The target was a PhnB-like domain-containing protein from Flavobacteriales. Its binding site was a stretch of β-sheet rich in methionine and aromatic side chains, bordered by helices and loops bearing several glutamates.

Target sequence: MRSDVYLFFDGNCEEAMLYYQDIFDGKFEMIMRYSEGPPEFSSPEIANKIMHATLSFGTNSQIKLSDSFEEPLVKGNNSNISITADDEESGYAIFDGLADGGKTTMPYAEVFWGGKFGSCIDKFGIQWMISAPANDNS

The starting design was a 69-residue minibinder with two helices: SRKFTERDIRRLYNKLSRQLDRKFARQFREANPKDPDERRALRRKHKRLKDDILAYFERMFRARLRRSQ

Here is the predicted structure of the unmutated complex.
């Protein structure tokens, strides 16, 4: 059994893909545009939009991304993607990148159980939590 | 607009499956892994990606079916 995160966008998926690739230092396993899929699911207006992309990063992490046109998207506040960074510095870089152009909901700062934590809503409306372990030379 | 049917789902699924096979075959040829273990690992990765994409789009096809009813 396995679970995956699937993110949906209103036509700006490609911008989001490149943004996340840069932040996570990721690799695309697949990119497929609507023009490459079944013609019945495409049109001139969406031909260049993202039908599917899979971004892999870190240790066995993946997100799937798509431009959704079948139903209107409703952006809620009752879900988050949690990132556990390798260290405090990489956690800050990820947090700063995701929060840029978005909204910080909890500043990236030291927490009582050790290490760093922050949360934000990115410029695409995706909600993130970033955790990092304390910097220890063990 | 034309009603979307179960037969349309099967046809679109098969079309997408063939398009993914062609795209993965191209990626395999371009990567051209020489080591037998690397070749097997790449084929397993492609199969996993294909299965995941097809499962998602079958759900999308069924959502369109519900809307056309």
């Amino acid at each position: 059994m396995r679970s995956d995160v699937y993110l949906f966008f209103d036509g700006n998926c490609e911008e989001a893909m490149l943004y996340y690739q840069d932040i996570f230092d990721g690799k695309f396993e697949m990119i497929m545009r609507y023009s490459e899929g079944p013609p019945e699911f495409s049109s001139p207006e969406i031909a260049n939009k993202i039908m599917h992309a899979t971004l892999s990063f870190g240790t066995n992490s993946q997100i799937k991304l798509s431009d959704s046109f079948e139903e209107p998207l409703v952006k809620g506040n009752n879900s988050n993607i949690s990132i556990t960074a390798d260290d405090e510095e990489s956690g800050y870089a990820i947090f700063d990148g995701l929060a840029d152009g978005g909204k910080t909901t909890m500043p990236y700062a030291e927490v009582f159980w050790g290490g760093k934590f922050g949360s934000c809503i990115d410029k695409f409306g995706i909600q993130w939590m970033i955790s990092a372990p304390a910097n220890d030379n063990s | 607009s034309r009603k979307f049917t179960e037969r349309d789902i099967r046809r679109l699924y098969n079309k997408l499956s063939r398009q993914l096979d062609r795209k993965f075959a191209r990626q395999f040829r371009e990567a051209n892994p020489k080591d037998p273990d690397e070749r097997r690992a790449l084929r397993r990765k492609h199969k996993r990606l294909k299965d995941d994409i097809l499962a998602y789009f079958e759900r999308m096809f069924r959502a369109r079916l519900r809307r056309s009813q």

The binder's second helix lay across the sheet, with I53 against target M30 and H52, Y56 against target Y6 and F8, and M60 and F61 against target F41. Salt bridges surrounded this core, linking binder R11 and K15 to target E40, and binder R64 and R67 to target E70. Each step below made one or more swaps in the template, meaning the best binder up to that point. All structures and binding effects came from computation, and none was measured.

The first step was Y56N, and with this swap the binder was predicted to bind more strongly. The tyrosine had rested against target Y6 and F8. The smaller asparagine kept touching Y6 and formed hydrogen bonds to target S66 and the backbone of target M51. Binder L49, I53 and F57 also gained contacts, which suggested that a compact polar residue let the helix sit better on the sheet. Y56N entered the template.

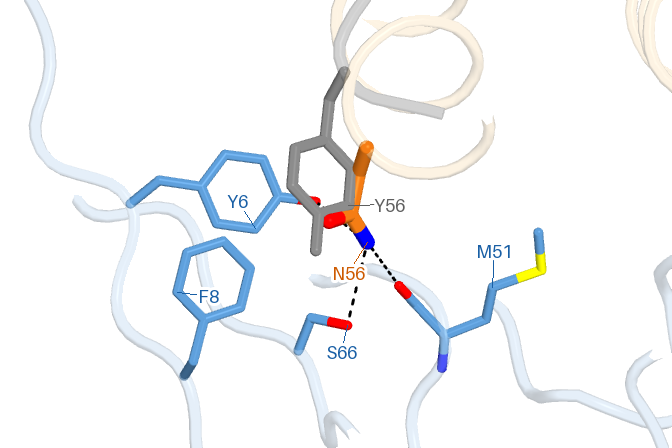
Y56N is shown with target Y6, F8, M51 and S66, with the old side chain in gray, the new one in orange and the target residues in blue. Each close-up shows one of several predicted models, with close polar atoms joined by dashes; some don't hold up in repeat predictions, and the text doesn't count them.

With L20F/K45E/F61V, the binder appeared in the model to bind about as tightly as the template. Position 20 shifted from target M32 to M30, and V61 still reached target F41. Reversing the charge at 45 replaced a salt bridge to target E29 with a like-charge pairing, but added a hydrogen bond to target Q62. Gains and losses may have cancelled, and the template was unchanged.

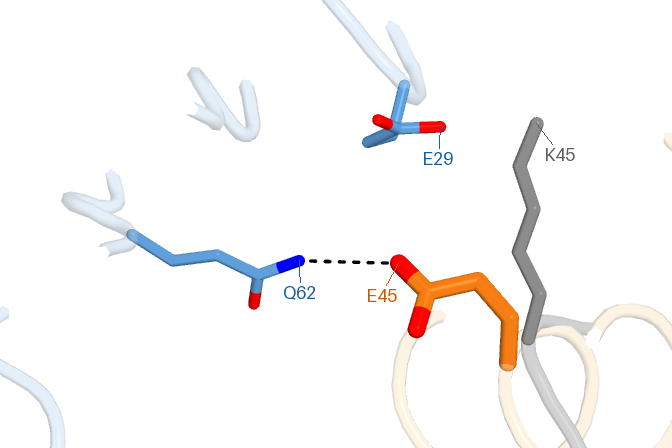
K45E is shown with target E29 and Q62.

With R2E/D52Y, the binder ranked far below the template in predicted binding. Binder R2 had only grazed target E40, whereas D52 had formed a salt bridge with target K64. The variant could not be placed reliably on the target. A bulky ring at 52 may have crowded the sheet, though the added negative charge at 2 could also have contributed.

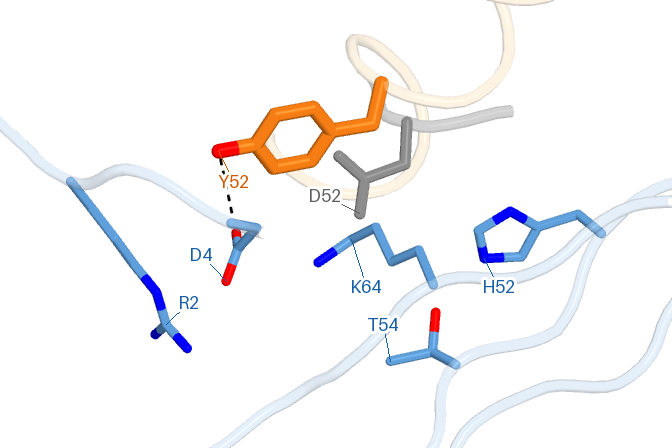
D52Y is shown with target R2, D4, H52, T54 and K64.

The binder with L12R/N56F was predicted to underperform the template by a wide margin. L12 had leaned on target E40, and N56 had hydrogen-bonded to the sheet. No dependable structure emerged, but a phenylalanine side chain cannot make those bonds, and it brought aromatic bulk back to 56. The arginine's share of the damage remained unknown.

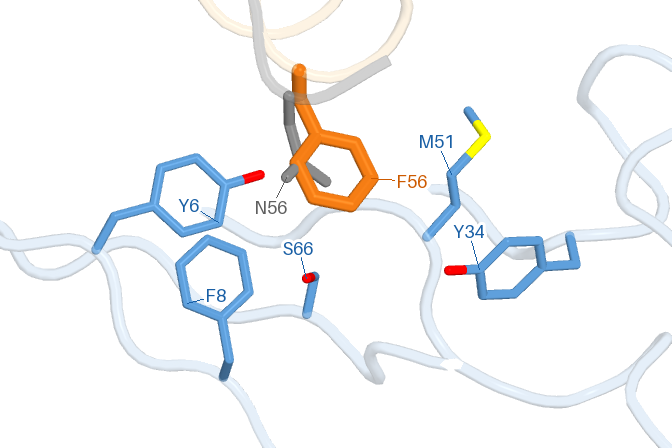
N56F is shown with target Y6, F8, Y34, M51 and S66.

For this binder, K45Y hindered predicted binding. The tyrosine still touched target E29 and hydrogen-bonded to it, but the lysine's salt bridge was gone, and binder I53 lost contact with target M32. Because the earlier variant containing K45E had held level without that bridge, charge alone was an incomplete explanation. The ring may also have nudged the helix.

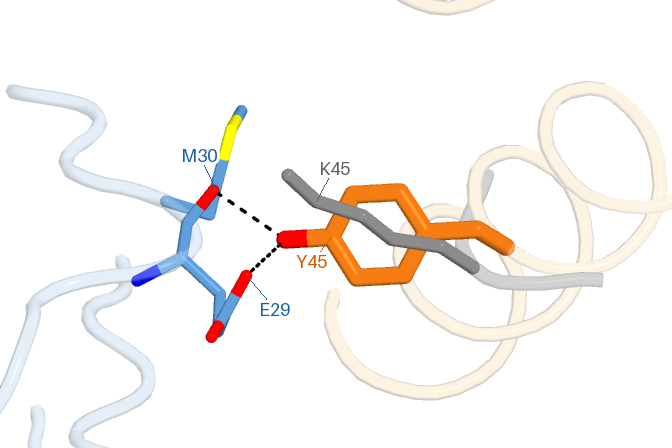
K45Y is shown with target E29 and M30.

With I53V/R59L/M60L, computed binding worsened. Valine kept the same partners as isoleucine. L59 stayed against target F8 but lacked the arginine's hydrogen bond to target S68, while L60 retained target Y34, F41 and M51 and let go of E70. Binder N56 also lost its bond to target S66. The thinner polar network was a plausible cause, although no single swap could be blamed.

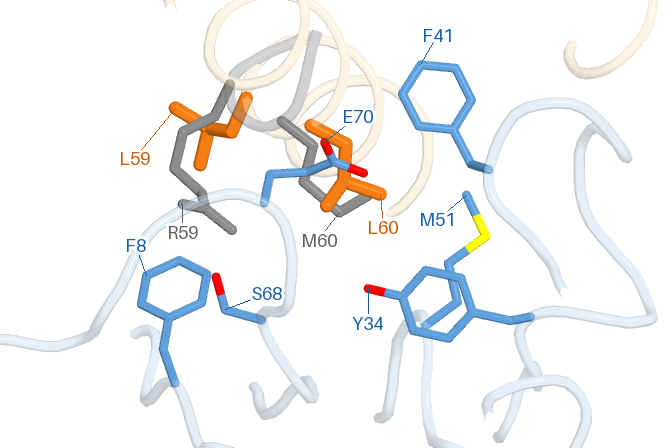
M60L and R59L are shown with target F8, Y34, F41, M51, S68 and E70.

When edited by N56Y/R64K, the binder was expected to bind less strongly. Restoring tyrosine undid the hydrogen bonds and neighboring contacts that asparagine had brought. Binder R64 had bonded to the backbone of target E40 and paired with target E70, whereas lysine merely brushed target F41 and E70. Lysine keeps the charge of arginine but lacks its broad guanidinium group, which can engage several partners at once.

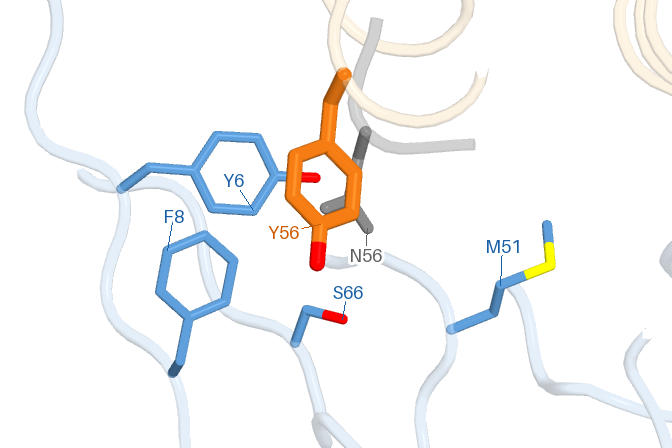
N56Y is shown with target Y6, F8, M51 and S66.

With R11H/R59W, the modelled binder appeared to bind less tightly. R11 had formed a salt bridge with target E40, and R59 had lain against target F8 while bonding to S68. The new contacts were too uncertain to read. Histidine is shorter and mostly neutral, and tryptophan is bulky and rigid, so either could have been a poor stand-in for arginine.

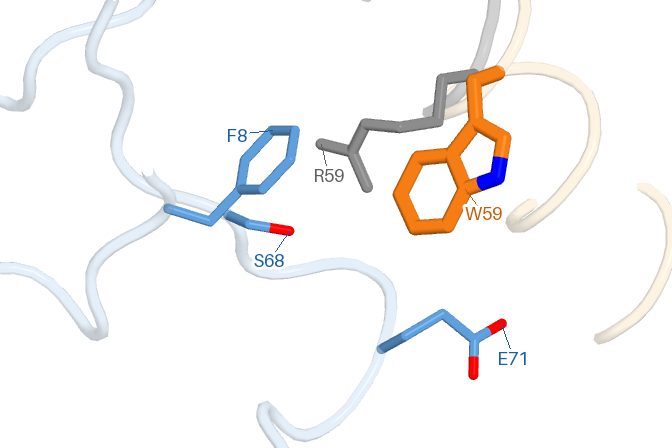
R59W is shown with target F8, S68 and E71.

With I53T/M60W, the design was predicted to rank far below the template as a binder. I53 had sat against target M30, M32 and H52, and M60 had nestled among target Y34, F41, M51 and E70. The complex had no trustworthy arrangement. Tryptophan may have been too large for a space that flexible methionine had fitted, but its effect was not separated from the threonine's.

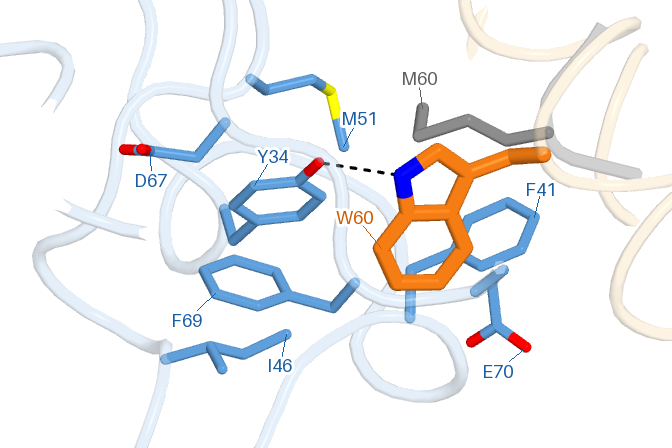
M60W is shown with nearby target residues, including Y34, F41, M51 and E70.

The binder with N56H/R59F/M60L fell short of the template in computed binding. These swaps altered a continuous patch of the second helix that had hydrogen-bonded to target M51, S66 and S68. Without a reliable structure, one could only infer that rings at 56 and 59 reproduced those bonds poorly.

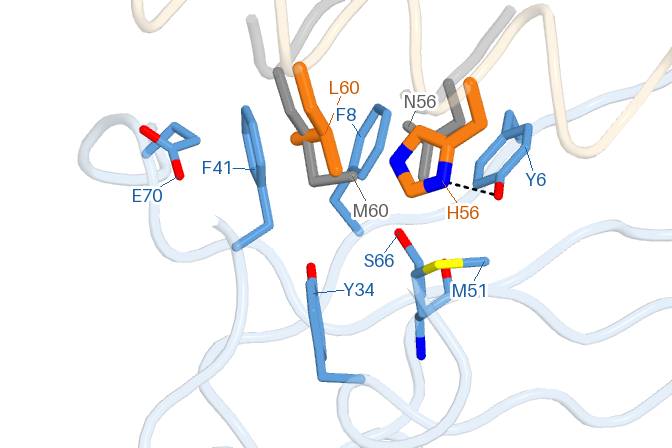
N56H and M60L are shown with target Y6, F8, Y34, F41, M51, S66 and E70.

For this binder, R2I/F24D was predicted to hinder binding. Neither new residue kept a stable contact with the target, and binder N56 lost its bond to target S66. Binder R2 had contributed little contact, but F24 had covered target M30. Replacing that ring with a carboxylate, a poor partner for methionine, seemed the likelier cause.

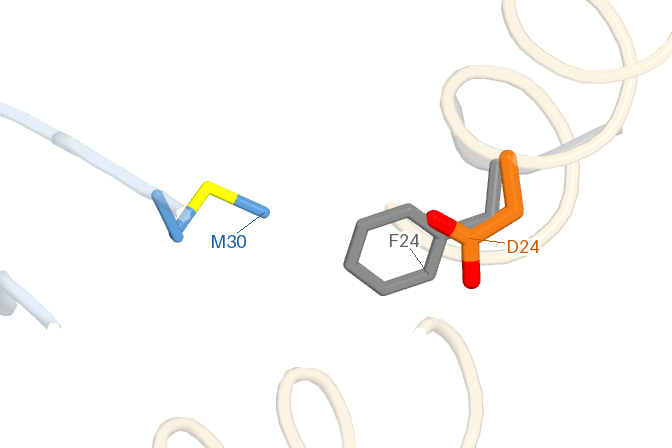
F24D is shown with target M30.

With D52N/R59S, predicted binding worsened sharply. The swaps removed the charge that had paired with target K64 and the long side chain that had reached target F8 and S68. The binder's placement became uncertain, so contacts could not explain the size of the drop.

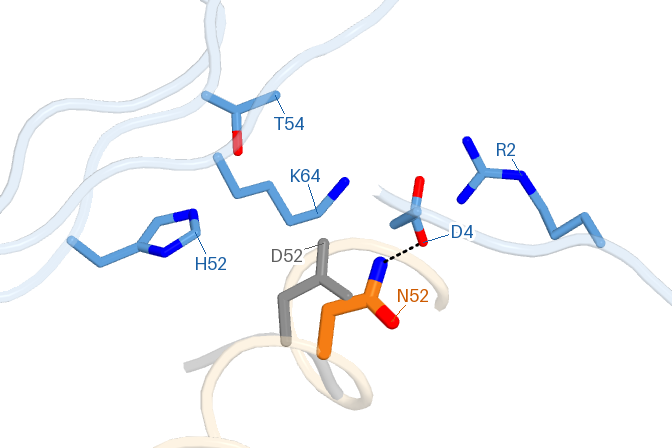
D52N is shown with target R2, D4, H52, T54 and K64.

When edited by L16V/I53L/R67K, the binder was expected to bind less strongly. V16 still touched target P38, and L53 met the same target residues as isoleucine had. K67 kept the salt bridge to target E70 but lost the arginine's close packing and backbone hydrogen bond there. Elsewhere, binder N56 released target S66, and binder F57 parted from target F41. Each swap was chemically conservative, yet small changes of shape may have added up to a looser fit.

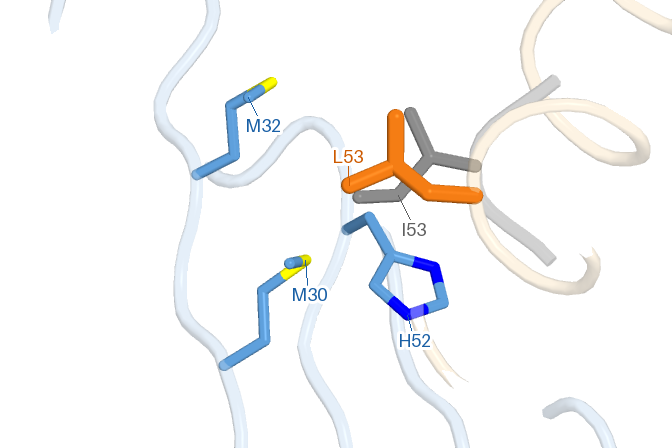
I53L is shown with target M30, M32 and H52.

With D52S, the modelled binder appeared to bind about as tightly as before, and the template kept its aspartate. Serine still touched target K64 without forming a salt bridge, so the bridge appeared dispensable. This put earlier steps in perspective: the large drops in the variants containing D52Y and D52N probably owed more to side-chain shape or the accompanying swaps than to lost charge at 52.

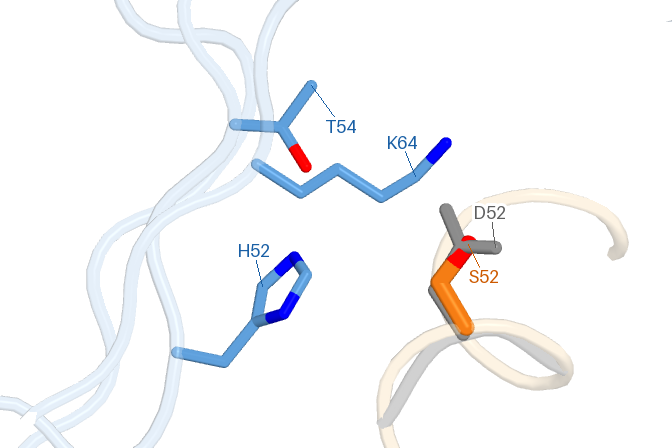
D52S is shown with target H52, T54 and K64.

With F4Y/A63H, the design was predicted to rank below the template as a binder. Binder F4 had rested on target F41, whereas the tyrosine only skimmed target E40. Histidine at 63 reached further than alanine, adding a contact with target E70 and a hydrogen bond to E71. Meanwhile, binder F57 came away from target P38 and M51, and binder R64 lost its bond to the backbone of target E40. The gain at the rim seemed to be outweighed by losses nearer the center, and either swap could have caused them.

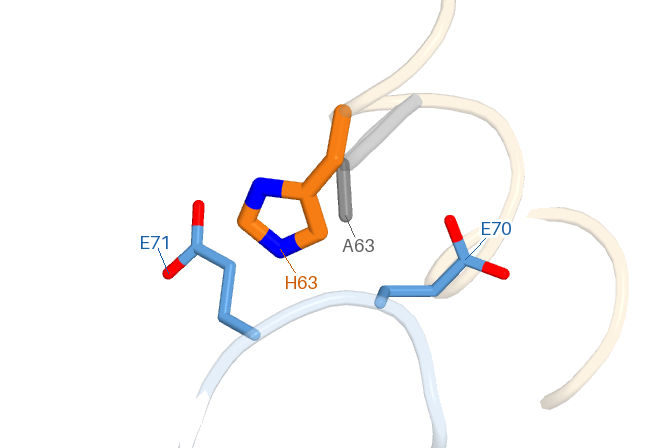
A63H is shown with target E70 and E71.

The binder with Q19I/M60R was predicted to outbind the template. Glutamine at 19 had hardly reached the target, while isoleucine settled against target G37 and P38. At 60, arginine traded the methionine's contacts with target F41 and M51 for hydrogen bonds to target Y34, S66 and the backbone of D67, plus a salt bridge to E70. A long, flexible, positively charged side chain plausibly suited this polar edge of the pocket. Binder N56 did lose its bond to the backbone of target M51, and the net gain could not be divided between the swaps. Both entered the template.

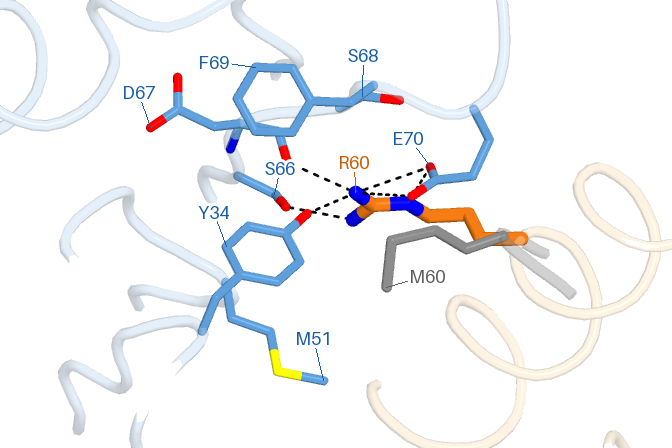
M60R is shown with nearby target residues, including Y34, S66, D67, S68 and E70.

For this binder, I53T/R60L/F61L helped predicted binding. T53 kept the isoleucine's contacts with target M30 and H52, and L61 stayed against target F41. L60 gave up the arginine's polar network and lay against target Y34 and F41 instead. Binder L49 returned to target M30, and binder N56 bonded to both target S66 and the backbone of M51. The smaller side chains may together have let the helix settle onto the sheet. Threonine at 53 and leucine at 60 had each appeared in poorer variants, so either their value depended on their neighbors or other swaps had caused those losses. All three swaps entered the template.

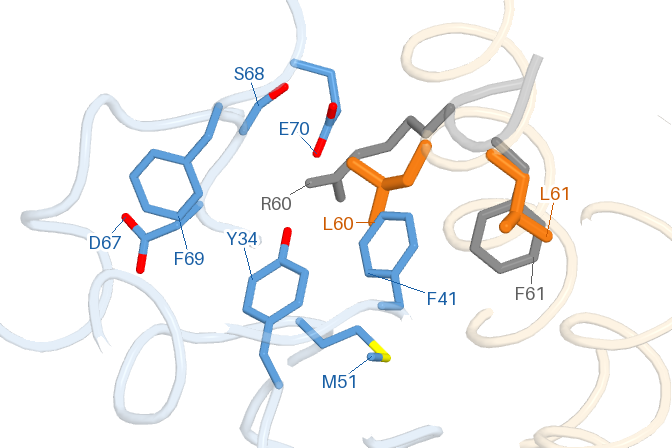
R60L and F61L are shown with nearby target residues, including Y34, F41, M51 and E70.

This last template was the best design overall. It differed from the start by Q19I/I53T/Y56N/M60L/F61L, ranked far above it in predicted binding, and had a confidently modelled interface.

Final sequence: SRKFTERDIRRLYNKLSRILDRKFARQFREANPKDPDERRALRRKHKRLKDDTLANFERLLRARLRRSQ

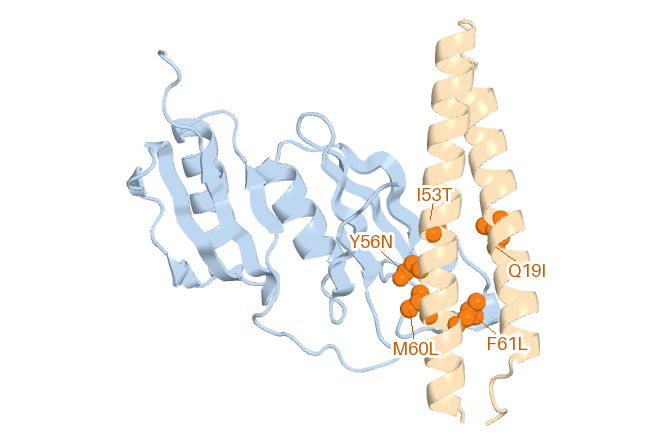
The whole final complex is shown with the target in pale blue, the binder in pale orange and the side chains that differ from the start as orange spheres.

Taken together, the predictions favored a helix seated closely on the target's sheet, with a compact hydrogen-bonding residue at binder position 56. Asparagine there was the only improvement traced to a single swap, and every variant that put a ring back at 56 fared worse. Around it, the best design covered the target's nonpolar surface: binder L16 and I19 on target P38, L20 on target M32, F24 and L49 on target M30, and F57, L60 and L61 on target F41. Position 53 carried isoleucine or threonine in the favored designs. Position 60 accepted methionine, arginine or leucine depending on the other swaps, with leucine doing best alongside T53 and L61.

At the rim, the predictions favored long, positively charged side chains facing the target's glutamates, with binder R11 and K15 at target E40, R64 and R67 at target E70, and R66 at target E71. Binder R59, lying on target F8 and bonded to S68, also seemed worth keeping, since every variant that replaced it lost ground, although it was never changed alone. Position 52 tolerated serine as well as aspartate. The predictions disfavored tyrosine at 45 and 56 and, on the weaker evidence of combined swaps, bulky rings at 52, 59 and 60, a carboxylate at 24, and lysine in place of arginine at 64 or 67.